Target: bacterial 3-deoxy-D-manno-octulosonate 8-phosphate phosphatase KdsC.

Target sequence: MIATFDNLSADVLARARNTQLVIFDIDGVLTDGSLFYGDDGQEYKAFHSKDGHGIRMLLESGLEMALITGRQSELVLHRADNLKIPRNRIWQGYRDKRPAFTDLLEKTGLKPENIAYVGDDVVDLPVMAQVGLAIAVGDAHYYVKQHAHWVTQTNGGRGAGREVCEMLLHAHGKLHSKLASYLT

Starting minibinder: SEAQIEAALDQVRALPPSAFGRMVTLEVTDDDGERFDVILPLAPIPGMRRILATLAEYFGPEGRVRVVVPPR

This is the structural model for those sequences.
Amino acid sequence: MIATFDNLSADVLARARNTQLVIFDIDGVLTDGSLFYGDDGQEYKAFHSKDGHGIRMLLESGLEMALITGRQSELVLHRADNLKIPRNRIWQGYRDKRPAFTDLLEKTGLKPENIAYVGDDVVDLPVMAQVGLAIAVGDAHYYVKQHAHWVTQTNGGRGAGREVCEMLLHAHGKLHSKLASYLT
Amino acid sequence: SEAQIEAALDQVRALPPSAFGRMVTLEVTDDDGERFDVILPLAPIPGMRRILATLAEYFGPEGRVRVVVPPR
């Protein structure tokens, strides 16, 4: 995985260095898009553990993240609490993600050039078109990939979140030192 | 497998009654050794059995499950 970051274009690396906050979609990005339902119709989701660890490394290094999702559920808040994602960086229930993105810019004071967005499907395009670094997961819709600055090698829910976090840490010169810290 | 499902259900049976309805994490390891955090509200045993059977079909029959209930 780390060796693939040596082949990033200069443009992608420059955009990643400018990134201060990464937005993740949930379904199809931090999950594989599968929907699971229990007997009473309650939804459950499967998150990959290495994506969670990637998010922890990102946040511990001083970079920010947010979640913007069209769905609404308490399980997302539970996952966010476990990963120490701030509640004021979570936007749920936004089928049109543009108002959530506008609110994020207002609340953070960041400019679009300081934002990365990770998406998988065409509903992500209105925000991806505005950010300084648009990222598609490996199994994203082909049209989303065509409009991304970078496409992950891994698929949504199977490590793409970890890959994004590590790429951003790499671009900021923080990945090697963070990884080496686990040897002590 | 049926044995892995029963082992996970034993973990559910050991939980206090106050855990019912709370968000829990099933730490699932699939047949390839990949680990997943499956988040759901804790259901009664018949419902939990069906959920575990679904996960076994999706993640592989020899996968392992650990039930984690966060503190209140």

All structures and binding effects below were predicted by computation, and none was measured in an experiment.

## Mutant 1: E34→D, F36→W, G47→K

Bottom line on E34→D and F36→W in binder strand 2, with G47→K in helix 2: poorer predicted binding than the starting design, which remained the baseline. The shorter D34 lost the hydrogen bond to target H48 and the salt bridge to target K50, and binder D30 lost its bridge to target R158. W36 spread onto target A46 and G157, and K47 paired with target D40, but these gains apparently did not compensate.

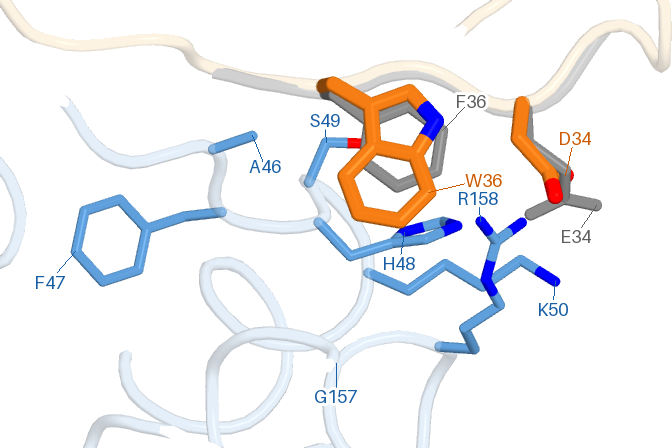
F36→W and E34→D, with old side chains in gray, new ones in orange, and target residues including F47, H48, K50 and R158 in blue. Throughout, dashed lines are the polar contacts of just the one model drawn; the text goes by what most predictions agree on, which may be fewer bonds.

## Mutant 2: D30→Q, I39→Y, R50→N

In this model, D30→Q (strand 1), I39→Y (strand 2) and R50→N (helix 2) appeared to leave the binder worse at binding the target. The neutral amides gave up salt bridges to target R158 and D39, although N50 still hydrogen-bonded to the latter. Y39 gained a hydrogen bond to target R79 but lost contact with target L75 and the backbone pairing with target K45. Either the lost charges or a poorly fitting ring could have been responsible.

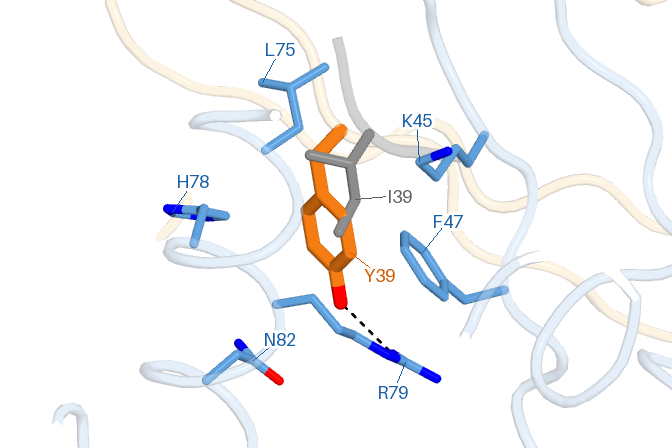
I39→Y with target K45, F47, L75, H78 and R79.

## Mutant 3: D37→Q, P41→K, Y58→D

The combination of D37→Q and P41→K in strand 2 with Y58→D in helix 2 seemed to hurt predicted binding badly. Q37 kept its backbone pairing but lost the salt bridge to target R79. D58 lacked tyrosine's hydrogen bonds to target D32 and S34, and binder F59 came away from target A46. K41 formed a salt bridge with target E74, evidently too little to rescue the mutant.

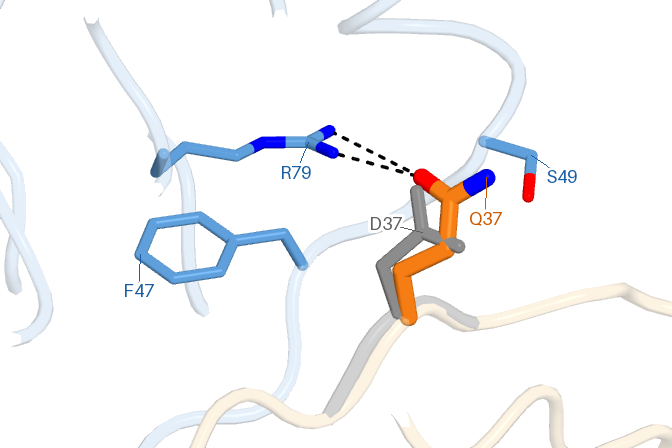
D37→Q with target F47, S49 and R79.

## Mutant 4: G47→K

When it came to G47→K alone, predicted binding got worse. The helix 2 glycine had only grazed target D39, whereas lysine made a salt bridge with target D40. The contacts did not explain the decline.

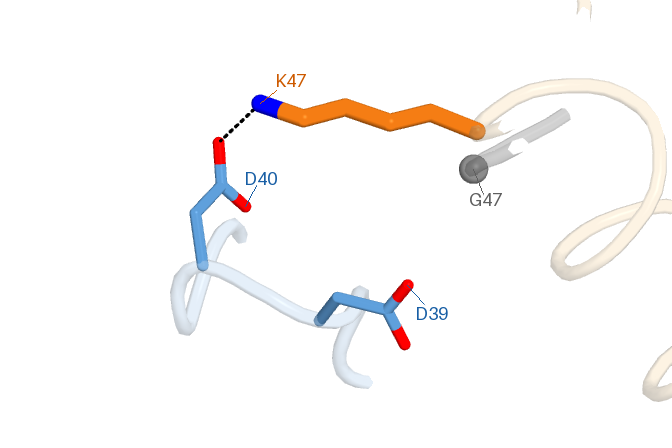
G47→K beside target D39 and D40.

## Mutant 5: E34→D

Bottom line on E34→D alone: predicted binding essentially unaffected. Aspartate still lay against target H48 but no longer hydrogen-bonded to it, and the salt bridge switched from target K50 to R158. With alternative basic partners nearby, the exchange may have been roughly even. The mutation was not kept.

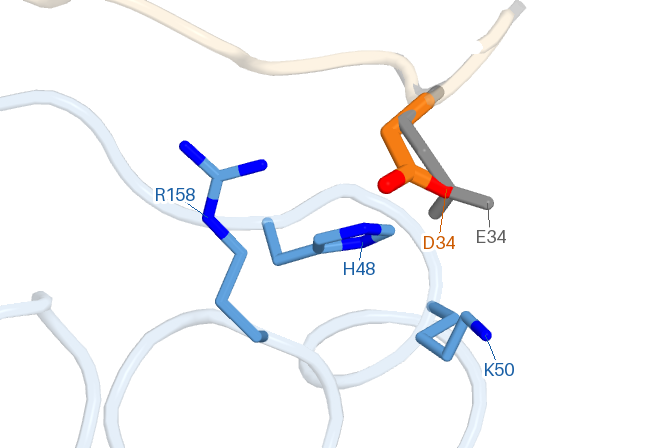
E34→D among target H48, K50 and R158.

## Mutant 6: Y58→D

In this model, Y58→D alone appeared to weaken binding. Tyrosine had hydrogen-bonded to target D32 and S34 and rested against target F36. Aspartate lost those bonds and nearly all the ring contact, and binder F59 again left target A46. A short acid probably suited neither the aromatic surface nor the acidic target D32.

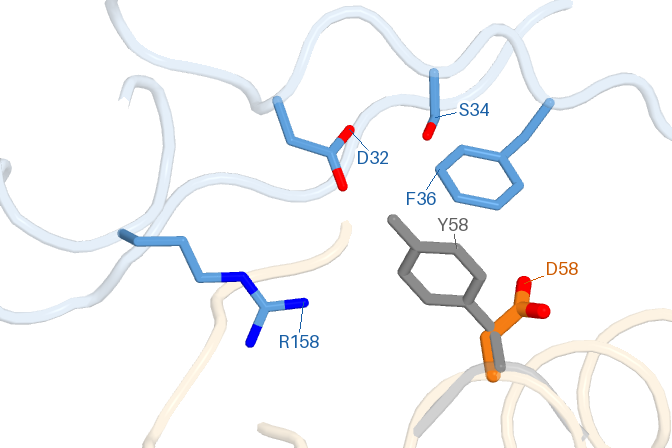
Y58→D with target D32, S34 and F36.

## Mutant 7: M23→Y

The M23→Y change in strand 1 seemed to do nothing for predicted binding. Tyrosine covered the same helical patch as methionine, target E74, L75 and H78, suggesting room for either large side chain. The starting design stayed the baseline.

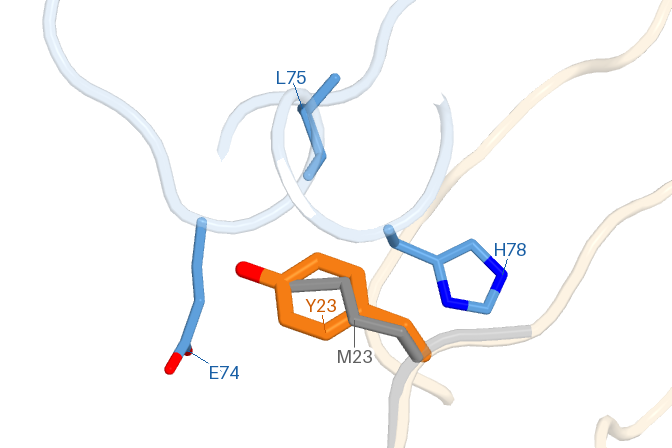
M23→Y against target E74, L75 and H78.

## Mutant 8: L40→G

With L40→G in strand 2, predicted binding got better. Leucine had leaned against target Y44. Without it, binder V38 lost contact with that tyrosine, but binder P41 settled against it and gained a backbone hydrogen bond to it, while binder I51 reached target F36. Removing bulk may have let the neighbouring residues seat more closely. This mutant became the baseline.

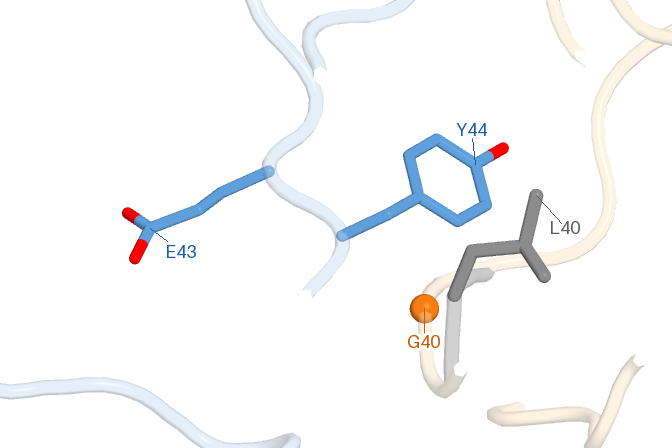
L40→G beside target E43 and Y44.

## Mutant 9: R35→Q

Bottom line on R35→Q: predicted binding about level with the new baseline, so arginine stayed. Glutamine lost some packing against target S49 but preserved the backbone hydrogen bonds to it. This strand 2 position seemed to work mainly through its main chain.

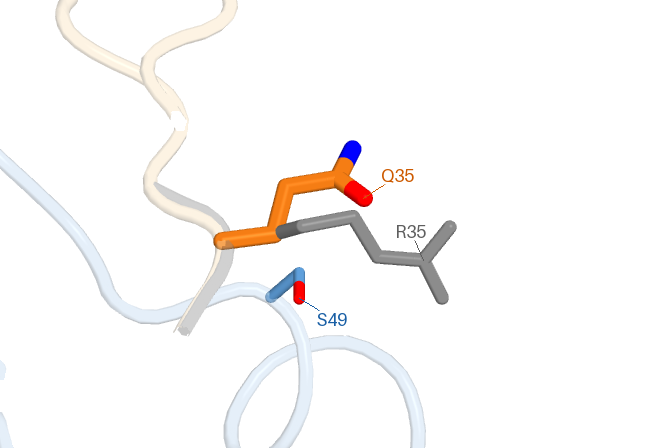
R35→Q next to target S49.

## Mutant 10: F36→N, A43→W, I51→F

In this model, F36→N (strand 2), A43→W (a loop) and I51→F (helix 2) left the binder far worse at binding. Binder F36 had nestled against target F47, H48 and R158, which the small, polar asparagine hardly reached. W43 added contact with target Q42, and F51 kept isoleucine's partners. Losing the ring at position 36 was a plausible cause, though it was not tested alone.

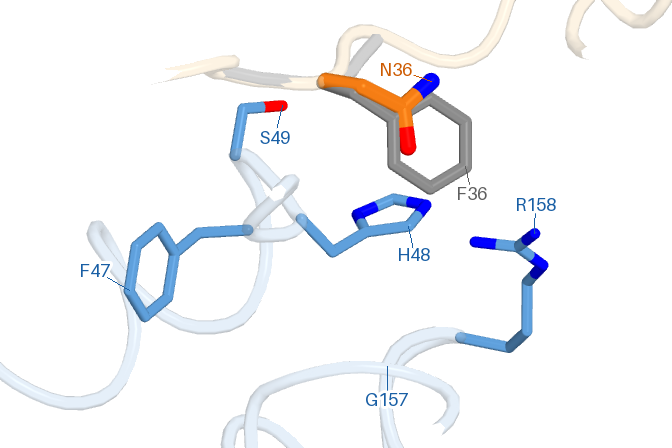
F36→N with target F47, H48 and R158.

## Mutant 11: T25→V

The T25→V change in strand 1 seemed to make no difference to predicted binding and was dropped. Threonine had only brushed target H78 and N82, and the similarly sized valine brushed H78 alone. The hydroxyl probably contributed little at this edge of the interface.

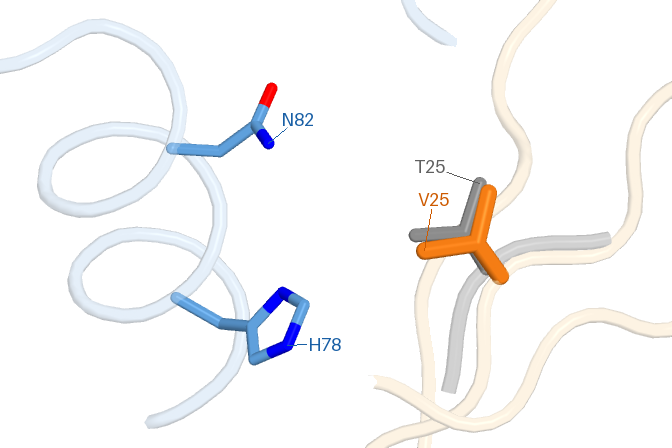
T25→V near target H78 and N82.

## Mutant 12: V38→A, G40→A, L55→F

When it came to V38→A and G40→A in strand 2, with L55→F in helix 2, predicted binding got much worse. A38 still met target A46. A40 and F55 both contacted target Y44, while binder P41 lost its packing and backbone hydrogen bond there. Renewed crowding around that tyrosine would fit the L40→G result, but the effects of the mutations could not be separated.

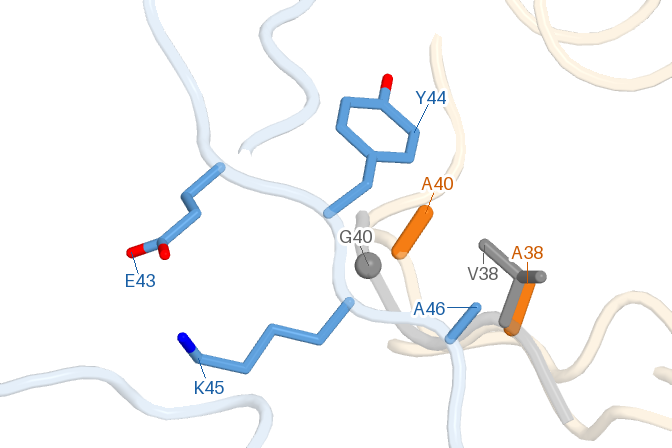
V38→A and G40→A along target E43, Y44, K45 and A46.

## Mutant 13: D37→W

Bottom line on D37→W: no real change in predicted binding, and aspartate was retained. Tryptophan preserved the strand 2 backbone bond to target F47 and lay against target S49, giving up the salt bridge to target R79. That bridge therefore looked replaceable, and its loss alone was unlikely to explain mutant 3.

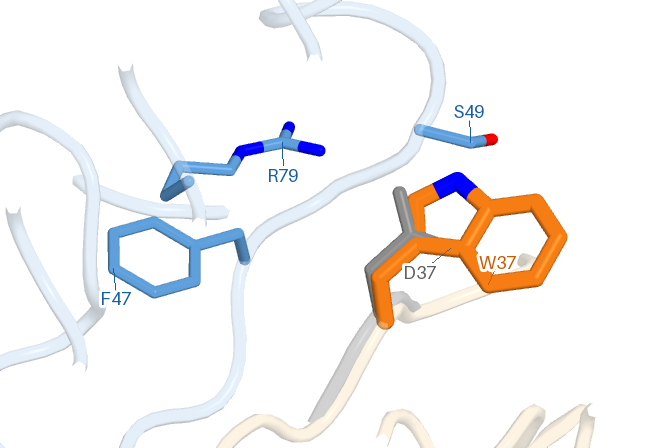
D37→W with target F47, S49 and R79.

## Mutant 14: E34→Q

In this model, E34→Q appeared to leave binding no better or worse, and it was not adopted. Glutamine held the hydrogen bond to target H48 but lost the packing there and the salt bridge to target K50. A negative charge seemed optional at this end of strand 2.

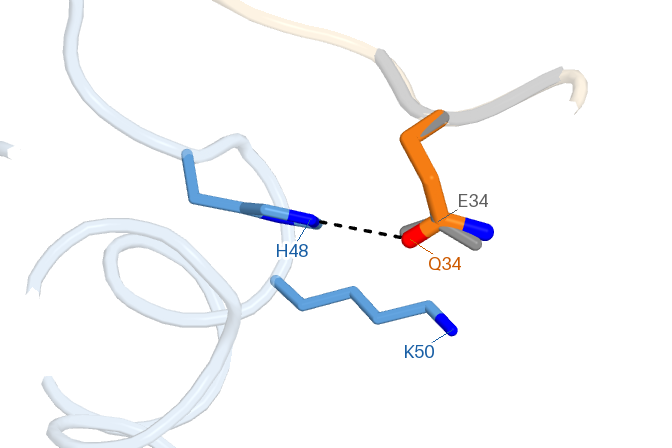
E34→Q beside target H48 and K50.

## Mutant 15: R35→M

The R35→M change seemed to do nothing to predicted binding, so the baseline stood. Methionine maintained the backbone bonds to target S49 and added one to target H48. As with glutamine, strand pairing survived the loss of arginine's charge.

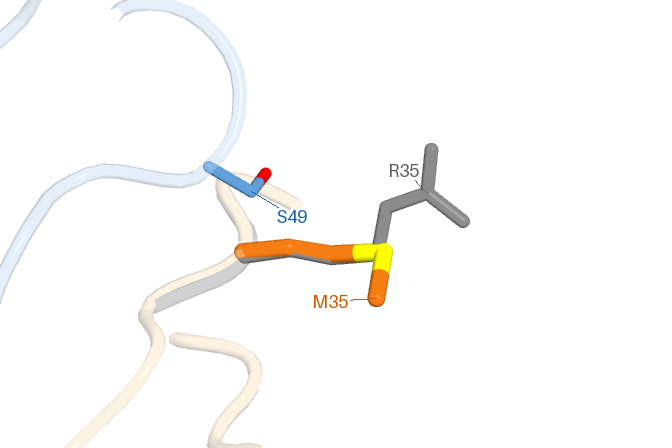
R35→M next to target S49.

## Mutant 16: T54→Q, Y58→H, P70→D

With T54→Q and Y58→H in helix 2, plus P70→D in strand 3, predicted binding got better. Where threonine had scarcely reached target F36, the longer Q54 lay against it and hydrogen-bonded to the backbone of target Y37. H58 lost the bond to target S34 but, unlike aspartate earlier, kept both the bond to target D32 and the packing with target F36.

D70 gave up proline's contact with target H78, which instead gained a backbone hydrogen bond with binder R72. Binder I51 shifted from target F36 to Y37 and G38. Glutamine's reach may have helped, but no mutant isolated it. All three mutations joined G40 in the baseline.

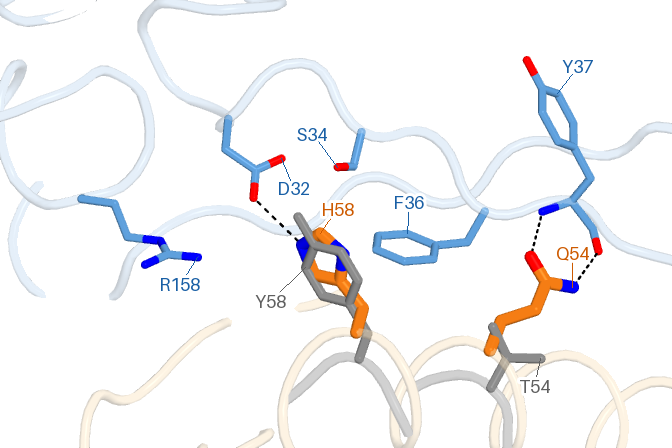
Y58→H and T54→Q with target D32, S34, F36 and Y37.

## Mutant 17: R35→L, P41→I, F59→S

Bottom line on R35→L and P41→I in strand 2, with F59→S in helix 2: poorer predicted binding, and none was kept. L35 preserved the backbone bonds to target S49. I41 lost proline's packing against target Q42 and Y44, and the small, polar S59 lost phenylalanine's contacts with target F36 and A46. Given the earlier tolerance at position 35, these nonpolar losses were the likelier causes.

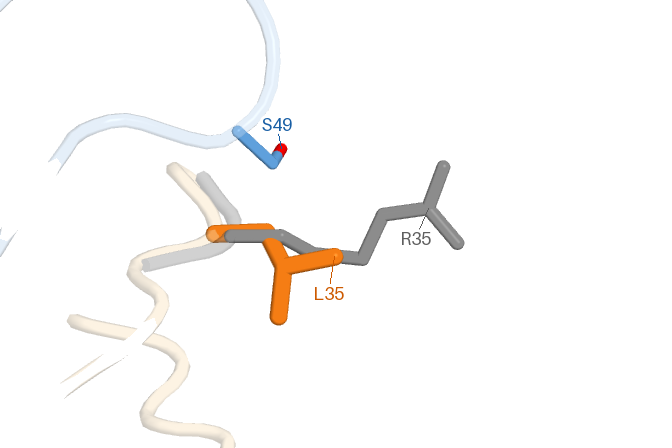
R35→L next to target S49.

## Final design

The best design was mutant 16, which carried L40→G, T54→Q, Y58→H and P70→D. It was predicted to bind far better than the start, and its interface was modelled with confidence.

Final sequence: SEAQIEAALDQVRALPPSAFGRMVTLEVTDDDGERFDVIGPLAPIPGMRRILAQLAEHFGPEGRVRVVVDPR

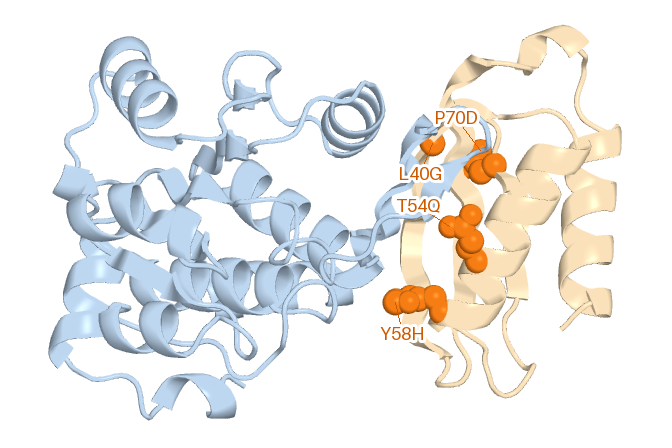
The final complex, with the target in pale blue, the binder in pale orange and the side chains that differ from the start as orange spheres.

## What the predictions favored

The predictions favored a binder strand paired along the target, with the backbones of binder positions 35, 37 and 39 bonded to target S49, F47 and K45. The accompanying side chains were nonpolar: phenylalanine at 36 against target F47, H48 and R158, valine at 38 over target Y44 and A46, and isoleucine at 39 between target F47 and the helix bearing L75. Glycine at 40, next to proline at 41, was the only gain traced to a single mutation.

On binder helix 2, the favored design surrounded target F36 with a long polar side chain at 54, a hydrogen-bonding ring at 58, and hydrophobic residues at 55 and 59. Binder I51 added nonpolar contact nearby, and binder R50 paired with target D39. Binder positions 23, 25, 34, 35 and 37 tolerated the single substitutions tried, and an added salt bridge was no guarantee of better predicted binding.

The predictions disfavored leucine's bulk at binder position 40, lysine at 47 and aspartate at 58. With less certainty, because the mutations came in groups, they also argued against small polar residues at 36 or 59, tyrosine at 39, replacing proline at 41, and crowding target Y44.